Tuning an antibody against an aphid BTB domain

A phenylalanine on a strand of the target offers an antibody both a ring to lean on and a backbone to hydrogen-bond with. The target is a BTB domain-containing protein from Acyrthosiphon pisum, and the binder is an antibody Fv. All structures and binding effects here are computed estimates awaiting experimental confirmation.

Target sequence: MQNTKQIPESSRCEPAKYEYKKSSYVEIYDVLQSLRKDEILCDIKLETDDGGVIFGHKVVFASASPYFHAMFTNFSEKNQDLVVIKELDSSALHILIDFIYSGKIIITESHVQVLLLPAANLLQLEEVKEACCNFL

Starting design: VH: QITLKESGPTLVKPTQTLTLTCTFSGFSLDDSDVSDSWIRQPPGKALEWLALIESNYYRVNNPSLKSRLTVTKDTSKNQVVLTMTNMDPVDTATYYCARGGELLLFEYWGQGTLVTVSS VL: DIQMTQSPSSLSTSVGDRVTITCRASQGIFKGLAWYQQKPGKAPKLLIYEASSLQSGVASRFSGSGSGTDFTFTISSLQPEDVATYFCQQELKFPATFGQGTKLEIK

Co-folded model of the target and the binder:
Amino acid sequence: MQNTKQIPESSRCEPAKYEYKKSSYVEIYDVLQSLRKDEILCDIKLETDDGGVIFGHKVVFASASPYFHAMFTNFSEKNQDLVVIKELDSSALHILIDFIYSGKIIITESHVQVLLLPAANLLQLEEVKEACCNFL
Amino acid sequence: QITLKESGPTLVKPTQTLTLTCTFSGFSLDDSDVSDSWIRQPPGKALEWLALIESNYYRVNNPSLKSRLTVTKDTSKNQVVLTMTNMDPVDTATYYCARGGELLLFEYWGQGTLVTVSS
Amino acid sequence: DIQMTQSPSSLSTSVGDRVTITCRASQGIFKGLAWYQQKPGKAPKLLIYEASSLQSGVASRFSGSGSGTDFTFTISSLQPEDVATYFCQQELKFPATFGQGTKLEIK
């Protein structure tokens, strides 16, 4: 009988699966801010009583703000391309919308209590509300 | 060196539309940390802020004139443009463009252009 | 709108004198106040922001103080080149609003 090389028994591998998770999604928002700057795919215009006009993307606003989420998913309002915001100062609104796209906000003593905190409360931006309260 | 220069007509008839252009040199209009404003001064009177543009997605018009004003920015030409409709003799003023690193602070000014509204 | 009221409307004084101009806001603006100098036929020049901060390149004889509604602009020793009109401006809320100006002359 021939002493032949043993062929190793192949072990059956379980079906391989691989999960990849990104550690951050920030680069997606950088692209969204660039699209906003170039006026690409903007589908909403916000107007304020002090004469401010702010452009952006409904899906971005709704993703970050329960206030906008409710507004743009309401049956009677979801097709609007213009919204008048009567309760906010335009500079506060601009700063908060920019935060939604960038994740960065600069808080100053002169603006925090009168402008930023009321706007963050209305838009339900809890991280900003906490940041304003910690500043104070 | 940063410079701003206003250009446009110096004489306009009542009811006509005024278009003024501010041309920038020495920096880029792509910078998102700056805001550009139009400000006018009637002869012998106080300055009046008209409008501001920070970027294509944020503009502010003085509410007292809001329906008459349009402000736009063209970064490829380094220009900010003001359009003001339905001109009246009371709109006779020197018109300035100005730039600042903060929304309501006017650090750099053009030399101004006098616009006379008369028949 | 926040109204800005300056006092005096004009002032005539001598070289070397201390000059004081006041500005009052119709409502509280914290320290959100700027001062500008304007010479005849020229655009305004920013001198002071945030009530008391001196703009880069501005002479140290210029100063500002105040908060809330009452603000003061001071030239510690008037120079011949300081003949101009001076304006305050609130920098807190839209619309930006300016004082009517104070014309400063040498007598």
């Amino acid at each position: 009988m021939q002493n032949t090389k043993q062929i190793p028994e192949s072990s059956r591998c379980e079906p391989a699966k691989y999960e990849y998770k990104k550690s951050s999604y920030v680069e997606i928002y950088d692209v969204l801010q660039s699209l906003r700057k170039d006026e690409i795919l903007c589908d909403i215009k916000l107007e304020t009583d002090d004469g401010g006009v702010i452009f952006g993307h409904k899906v971005v606003f709704a993703s970050a703000s329960p206030y906008f989420h409710a507004m743009f998913t309401n049956f009677s309002e979801k097709n609007q391309d213009l919204v008048v915001i009567k309760e906010l100062d335009s500079s506060a609104l601009h700063i908060l919308i920019d935060f939604i796209y960038s994740g960065k906000i600069i808080i100053t003593e002169s603006h925090v209590q009168v402008l930023l905190l009321p706007a963050a409360n209305l838009l339900q931006l809890e991280e900003v509300k906490e940041a304003c309260c910690n500043f104070l | 060196q940063i410079t701003l220069k206003e250009s446009g007509p110096t004489l306009v008839k009542p009811t006509q539309t005024l278009t003024l252009t501010c041309t920038f040199s020495g920096f880029s209009l792509d910078d998102s940390d700056v805001s550009d404003s139009w400000i006018r001064q009637p002869p012998g009177k106080a300055l009046e802020w008209l409008a501001l543009i920070e970027s294509n997605y944020y503009r502010v018009n003085n509410p007292s004139l809001k329906s008459r004003l349009t402000v736009t920015k063209d970064t490829s030409k380094n220009q900010v443009v003001l359009t003001m409709t339905n001109m009246d003799p009371v709109d006779t003023a020197t018109y300035y463009c100005a730039r600042g690193g903060e929304l309501l602070l006017f650090e750099y000014w053009g030399q101004g252009t006098l616009v006379t509204v008369s028949s | 709108d926040i109204q800005m009221t300056q006092s005096p409307s004009s002032l005539s004084t001598s070289v070397g004198d201390r000059v004081t101009i006041t500005c009052r806001a119709s409502q509280g603006i914290f320290k959100g106040l700027a001062w500008y100098q304007q010479k005849p036929g020229k655009a305004p020049k920013l001198l002071i922001y945030e009530a008391s901060s001196l703009q880069s390149g501005v002479a140290s004889r210029f100063s500002g103080s105040g908060s809330g509604t009452d603000f003061t602009f001071t030239i510690s020793s008037l120079q011949p080149e300081d003949v101009a009109t001076y304006f305050c401006q609130q920098e807190l809320k839209f619309p930006a609003t300016f004082g009517q100006g104070t014309k400063l002359e040498i007598k």

Numbering runs sequentially along each chain, without an antibody scheme. Each round mutates the reference, the best design so far, and is compared with it.

1. Does mutating heavy-chain Tyr58 to Ile weaken binding? Prediction: Yes, it does. In CDR-H2, the tyrosine rests against target Ile54, Ser90 and His94 and hydrogen-bonds to Ser90. Isoleucine has neither ring nor hydroxyl, which may explain the loss, although the variant cannot be placed reliably. The starting design remains the reference.

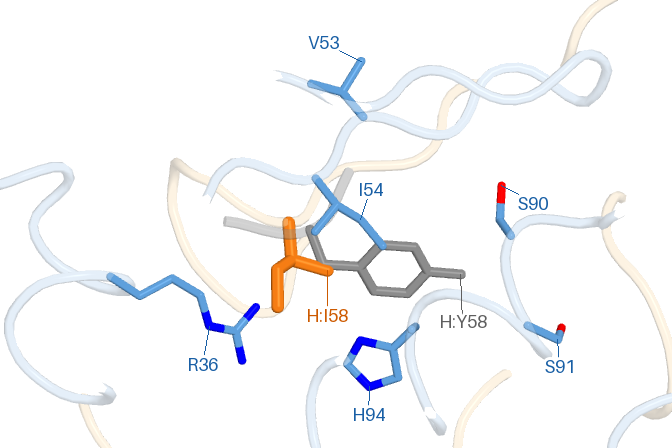
Heavy-chain Tyr58 to Ile, with the old side chain gray, the new one orange, and target residues including Ile54, Ser90 and His94 blue. Only one of the repeated predictions is pictured each time, with dashes for its possible hydrogen bonds; the text counts only contacts that most of the models share.

2. What do heavy-chain Ser32 to Asp and Leu103 to Asn do to binding? Prediction: They enhance it, and this variant becomes the reference. In CDR-H1, Asp32 turns a glancing contact with target Lys37 into a salt bridge. In CDR-H3, position 103 leaves target Ser91 and just brushes Ser110 and His111. Light-chain Phe30 gains contact with target Gln113, while heavy-chain Tyr58 loses its hydrogen bond and heavy-chain Arg59 its salt bridge to target Glu39. The new charge pair may help, but neither mutation is tested alone.

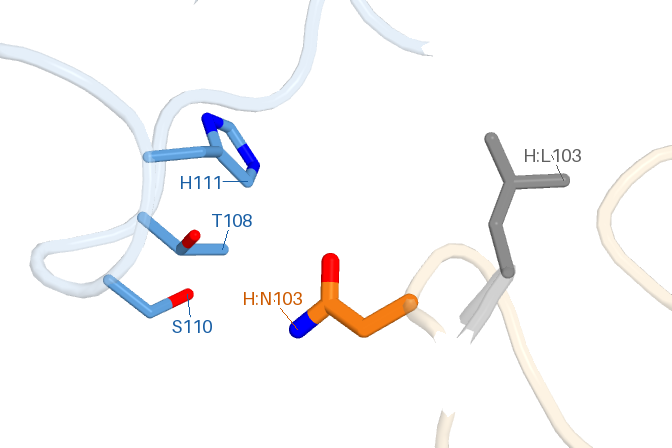
Heavy-chain Leu103 to Asn near target Ser110 and His111, with the old binder laid onto the new pose.

3. If we mutate light-chain Phe30 to Thr and Lys93 to Asp, do we lose affinity? Prediction: Yes, affinity falls, and both are dropped. In the reference, Phe30 in CDR-L1 touches target Gln113, and Lys93 in CDR-L3 forms a salt bridge with target Asp89. An aspartate could repel that acid, but the variant's pose is uncertain and losing the ring may also matter.

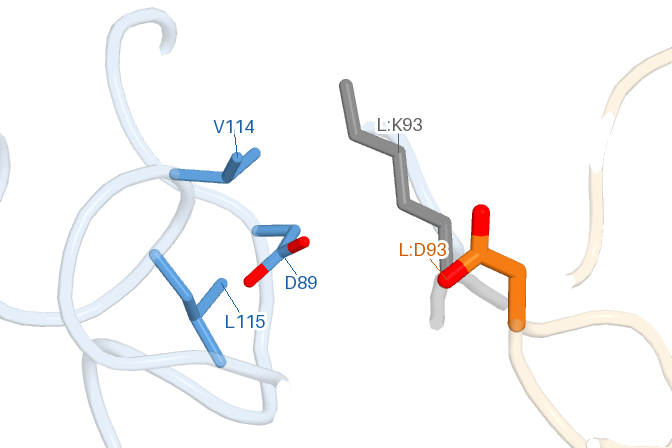
Light-chain Lys93 to Asp beside target Asp89, Val114 and Leu115.

4. Does light-chain Phe94 to Tyr weaken binding? Prediction: Yes, greatly, so Phe94 stays. This CDR-L3 ring lies against target Asp50 and Ser91. An added hydroxyl may lack room or a suitable partner there, though no dependable pose is available to show it.

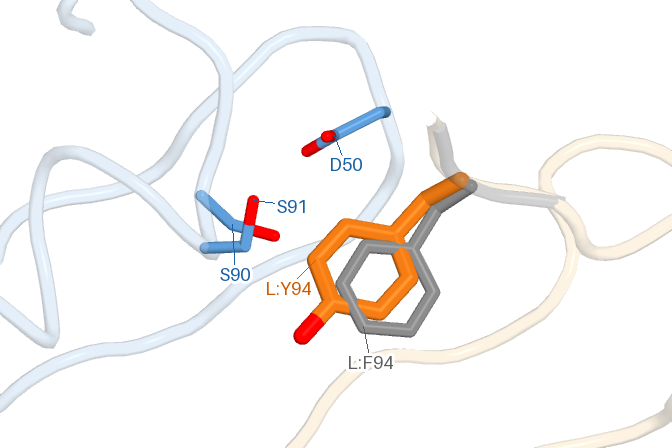
Light-chain Phe94 to Tyr near target Asp50, Ser90 and Ser91, with the variant laid onto the earlier pose.

5. What does heavy-chain Asn56 to Trp do to binding? Prediction: It enhances binding greatly, and Trp56 joins the reference. The CDR-H2 asparagine only grazes target Glu39 and Phe55. Tryptophan settles against both, reaches Cys42, and hydrogen-bonds to the backbone of target Arg36 and Lys37. Its broad ring and NH donor probably fill a space that asparagine leaves open. Elsewhere, light-chain Leu92 meets target His111, light-chain Phe30 leaves target Gln113, and heavy-chain Glu54 comes near the similarly charged target Asp98.

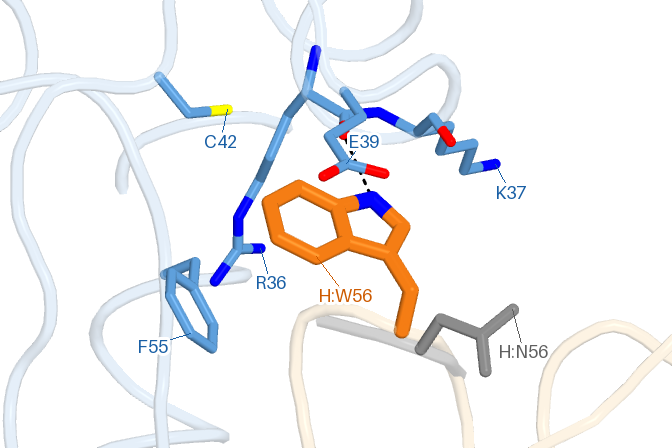
Heavy-chain Asn56 to Trp among target Arg36, Lys37, Glu39, Cys42 and Phe55.

6. If we mutate heavy-chain Trp56 to Asn and Val60 to Asn, do we lose affinity? Prediction: Yes, it falls sharply, and the reference stands. Asn60 keeps valine's contacts with target Gly51 and Gly52 and adds hydrogen bonds to Asp50 and Ser90. Position 56, however, goes back to skimming target Glu39 and Phe55. Given round 5, losing tryptophan is the likely cause, and the new bonds do not make up for it.

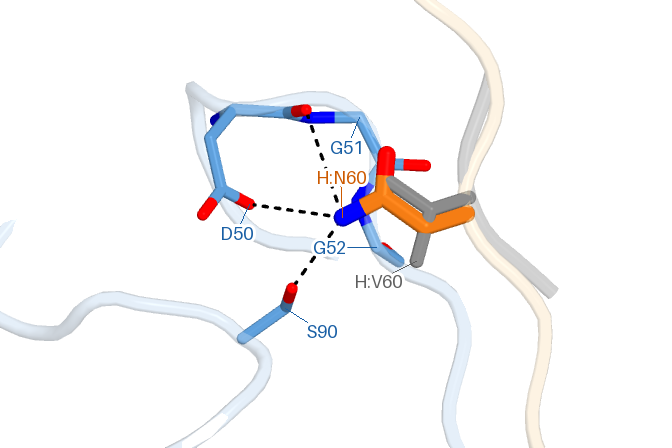
Heavy-chain Val60 to Asn beside target Asp50, Gly51, Gly52 and Ser90.

7. Does heavy-chain Trp56 to Asp weaken binding? Prediction: Yes, severely, so it is discarded. The ring's packing and hydrogen bonds vanish, and a negative charge now sits near target Glu39. Neighbouring heavy-chain Tyr57 also stops packing against target Phe55. Repulsion plausibly adds to the cost of the emptied space.

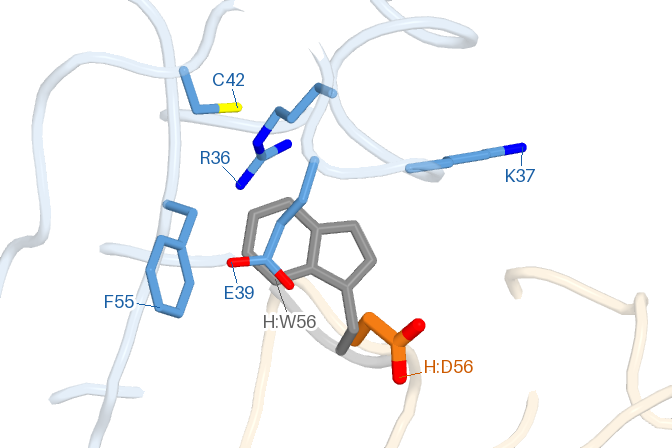
Heavy-chain Trp56 to Asp near target Glu39, Cys42 and Phe55.

8. What does heavy-chain Asn61 to His do to binding? Prediction: It leaves binding about the same, and the reference keeps Asn61. Both residues hydrogen-bond to target Gly51 backbone to backbone, which probably makes this CDR-H2 side chain unimportant. A salt bridge appears between heavy-chain Lys66 and target Glu47, without evident benefit.

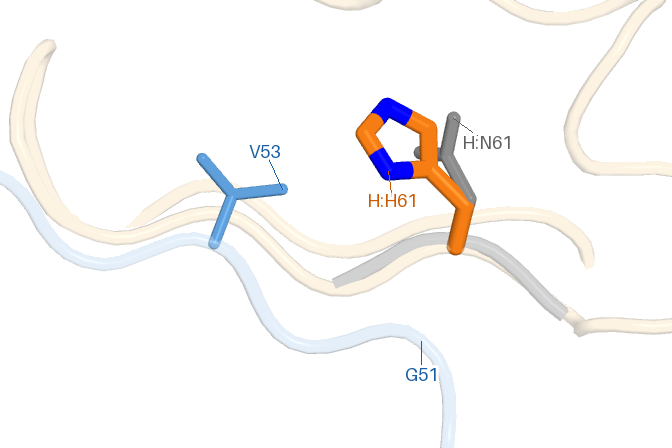
Heavy-chain Asn61 to His beside target Gly51 and Val53.

9. If we mutate heavy-chain Trp56 to Lys, do we lose affinity? Prediction: Yes, a great deal, so Trp56 stays. Lysine touches target Glu39 but gives up Cys42, Phe55 and the bonds to the target backbone. Heavy-chain Arg59 picks up target Phe55, while light-chain Leu92 loses target His111. With neutral, negative and positive alternatives all trailing, tryptophan's shape and hydrogen bonding seem to matter more than charge.

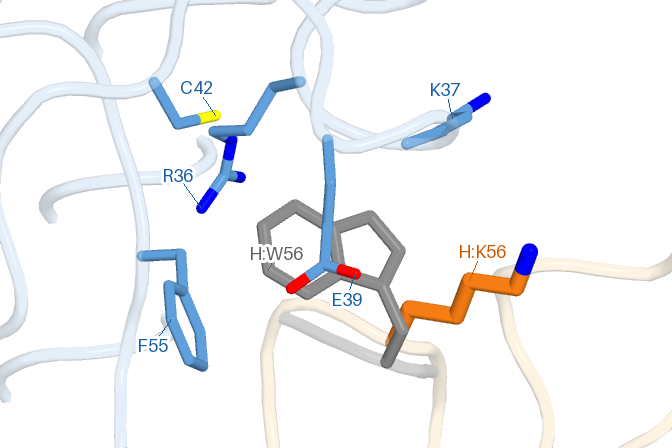
Heavy-chain Trp56 to Lys among target Arg36, Lys37, Glu39, Cys42 and Phe55.

10. Does heavy-chain Asn61 to Gln weaken binding? Prediction: No, binding looks unaffected. The longer amide preserves the main-chain hydrogen bond with target Gly51, again suggesting that the backbone does the work here. The reference is unchanged.

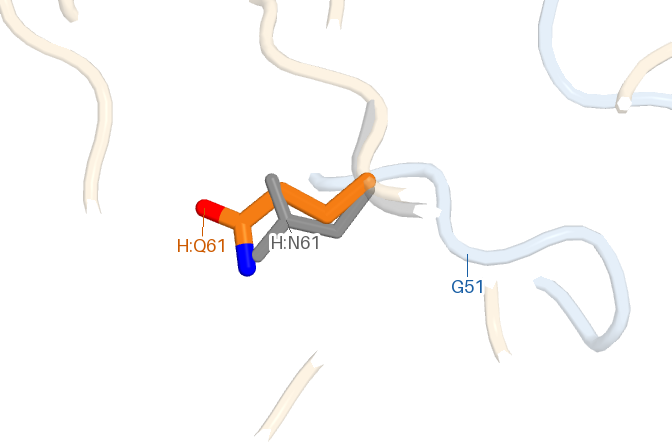
Heavy-chain Asn61 to Gln beside target Gly51.

11. What does light-chain Phe30 to Tyr do to binding? Prediction: It makes little difference, and Phe30 is retained. Either ring rests on target Ser110, and the hydroxyl adds no contact. It may simply face water, which would explain why this position accepts a swap that light-chain position 94 does not.

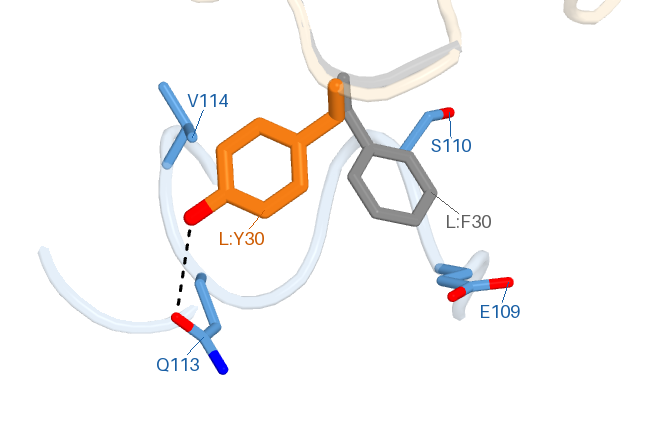
Light-chain Phe30 to Tyr near target Ser110, Gln113 and Val114.

12. If we mutate heavy-chain Val60 to Tyr and light-chain Phe30 to Tyr, do we lose affinity? Prediction: Yes, it drops steeply, and neither is kept. In the reference, Val60 in CDR-H2 lies on target Gly51 and Gly52, and Phe30 on target Ser110. The variant has no trustworthy pose. Since the light-chain mutation alone is neutral, Tyr60 is the likely cause, perhaps being too bulky so close to the target backbone.

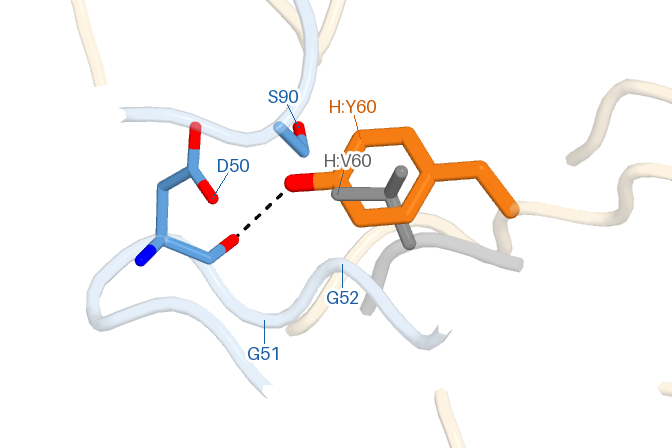
Heavy-chain Val60 to Tyr beside target Asp50, Gly51, Gly52 and Ser90.

13. Do heavy-chain Glu54 to Tyr and light-chain Lys93 to Gly weaken binding? Prediction: Yes, greatly, and the reference holds. Glu54 in CDR-H2 touches and hydrogen-bonds to target His94, despite lying near Asp98. Lys93 contacts target Leu115 and pairs with Asp89. Tyrosine would remove a possible repulsion but might disturb the histidine contact, while glycine cannot form a salt bridge. The variant's placement is unclear, and the two effects cannot be separated.

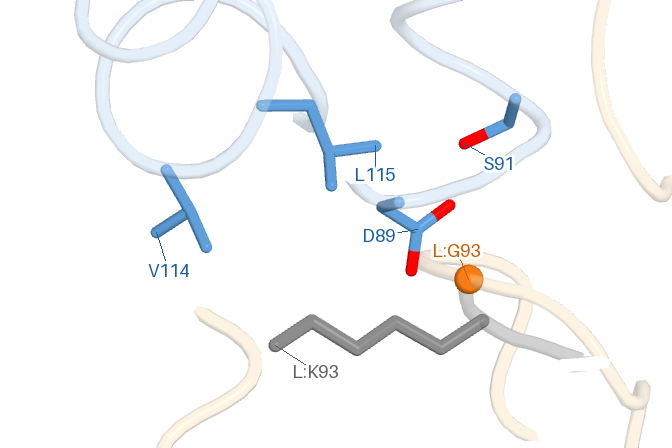
Light-chain Lys93 to Gly near target Asp89, Ser91, Val114 and Leu115.

14. What do heavy-chain Tyr58 to Leu and Asn61 to Leu do to binding? Prediction: They impair it severely and are set aside. The reference has Tyr58 against target Ile54, Ser90 and His94, and Asn61 bonded to target Gly51; the variant yields no reliable arrangement. Rounds 1, 8 and 10 cast suspicion on the lost ring, but neither leucine is tested alone.

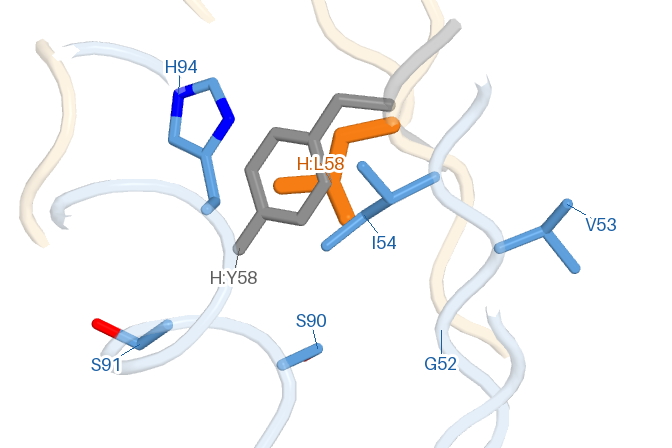
Heavy-chain Tyr58 to Leu near target Ile54, Ser90 and His94.

15. If we mutate heavy-chain Tyr57 to Leu, do we lose affinity? Prediction: Yes, by a wide margin, so Tyr57 stays. Leucine preserves this CDR-H2 position's contacts with target Arg36, Lys37 and Phe55, including the backbone bond to Phe55. Yet heavy-chain Trp56 loses its bond to target Arg36 and its contact with Cys42, suggesting that tyrosine helps seat its neighbour. Heavy-chain Glu54 also ends up farther from target Asp98.

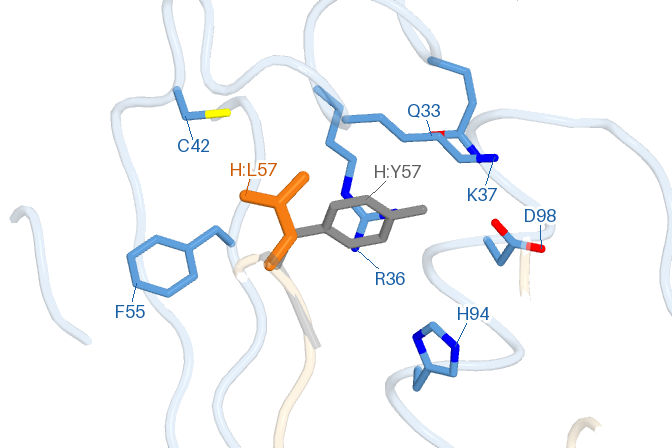
Heavy-chain Tyr57 to Leu among target Arg36, Lys37, Cys42 and Phe55.

16. Do heavy-chain Tyr57 to Ile and light-chain Phe30 to Ile weaken binding? Prediction: Yes, greatly, and neither is carried forward. Ile57 still meets target Arg36, Lys37 and Phe55, and Ile30 still meets target Ser110. Heavy-chain Trp56 suffers the same losses as in round 15, which fits a supporting role for tyrosine, although the light-chain mutation may contribute.

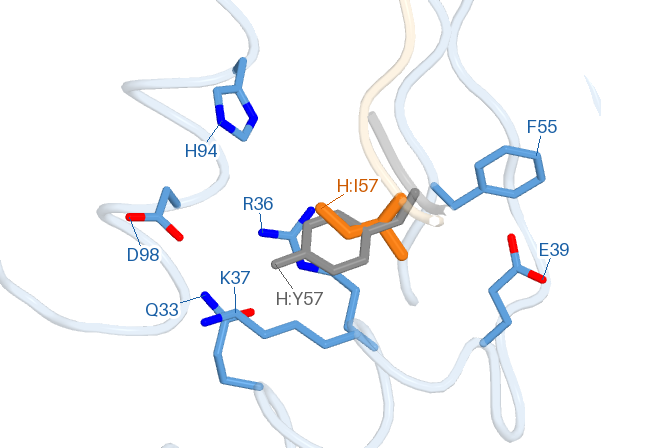
Heavy-chain Tyr57 to Ile among target Arg36, Lys37, Glu39 and Phe55.

17. What does heavy-chain Val60 to Lys do to binding? Prediction: It impairs binding severely, and Val60 stays. Compact valine fits against target Gly51 and Gly52, where a long, charged side chain may find no room despite nearby Asp50. This remains an inference, since the variant cannot be positioned with confidence.

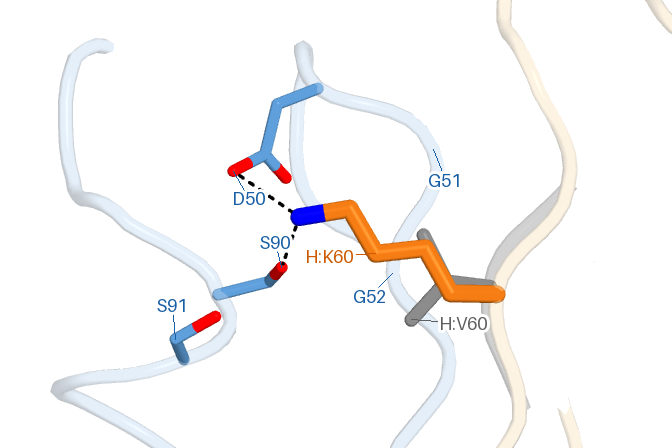
Heavy-chain Val60 to Lys near target Asp50, Gly51, Gly52 and Ser90.

The best design overall comes from round 5 and carries heavy-chain Ser32 to Asp, Asn56 to Trp and Leu103 to Asn. It is predicted to bind far better than the start, with moderate confidence in its modelled interface.

Final design: VH: QITLKESGPTLVKPTQTLTLTCTFSGFSLDDDDVSDSWIRQPPGKALEWLALIESWYYRVNNPSLKSRLTVTKDTSKNQVVLTMTNMDPVDTATYYCARGGENLLFEYWGQGTLVTVSS VL: DIQMTQSPSSLSTSVGDRVTITCRASQGIFKGLAWYQQKPGKAPKLLIYEASSLQSGVASRFSGSGSGTDFTFTISSLQPEDVATYFCQQELKFPATFGQGTKLEIK

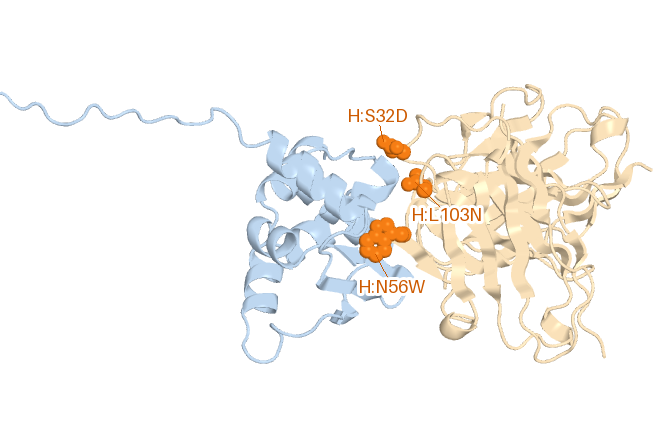
The whole final complex, with the target pale blue, the binder pale orange, and side chains that differ from the start as orange spheres.

What does this target want from a binder? The predictions favor a heavy-chain CDR-H2 that bonds backbone to backbone with target Gly51, Val53 and Phe55. Along it, they favor tryptophan at 56 to reach target Cys42 and the backbone of Arg36 and Lys37, tyrosines at 57 and 58, and compact valine at 60 over the target glycines. On the light chain, they prefer Phe94 without a hydroxyl.

Support is less direct for heavy-chain Glu54 at target His94 and light-chain Lys93 at target Asp89, since both are changed only alongside other mutations. Heavy-chain Asp32 and Asn103 are favored as a pair, though neither is a main contact in the final model. Heavy-chain position 61 accepts His or Gln, and light-chain position 30 accepts Tyr.

The predictions argue against smaller polar or charged residues at heavy-chain 56, branched aliphatic replacements for the two tyrosines, long or bulky side chains at heavy-chain 60, and probably an acid facing target Asp89.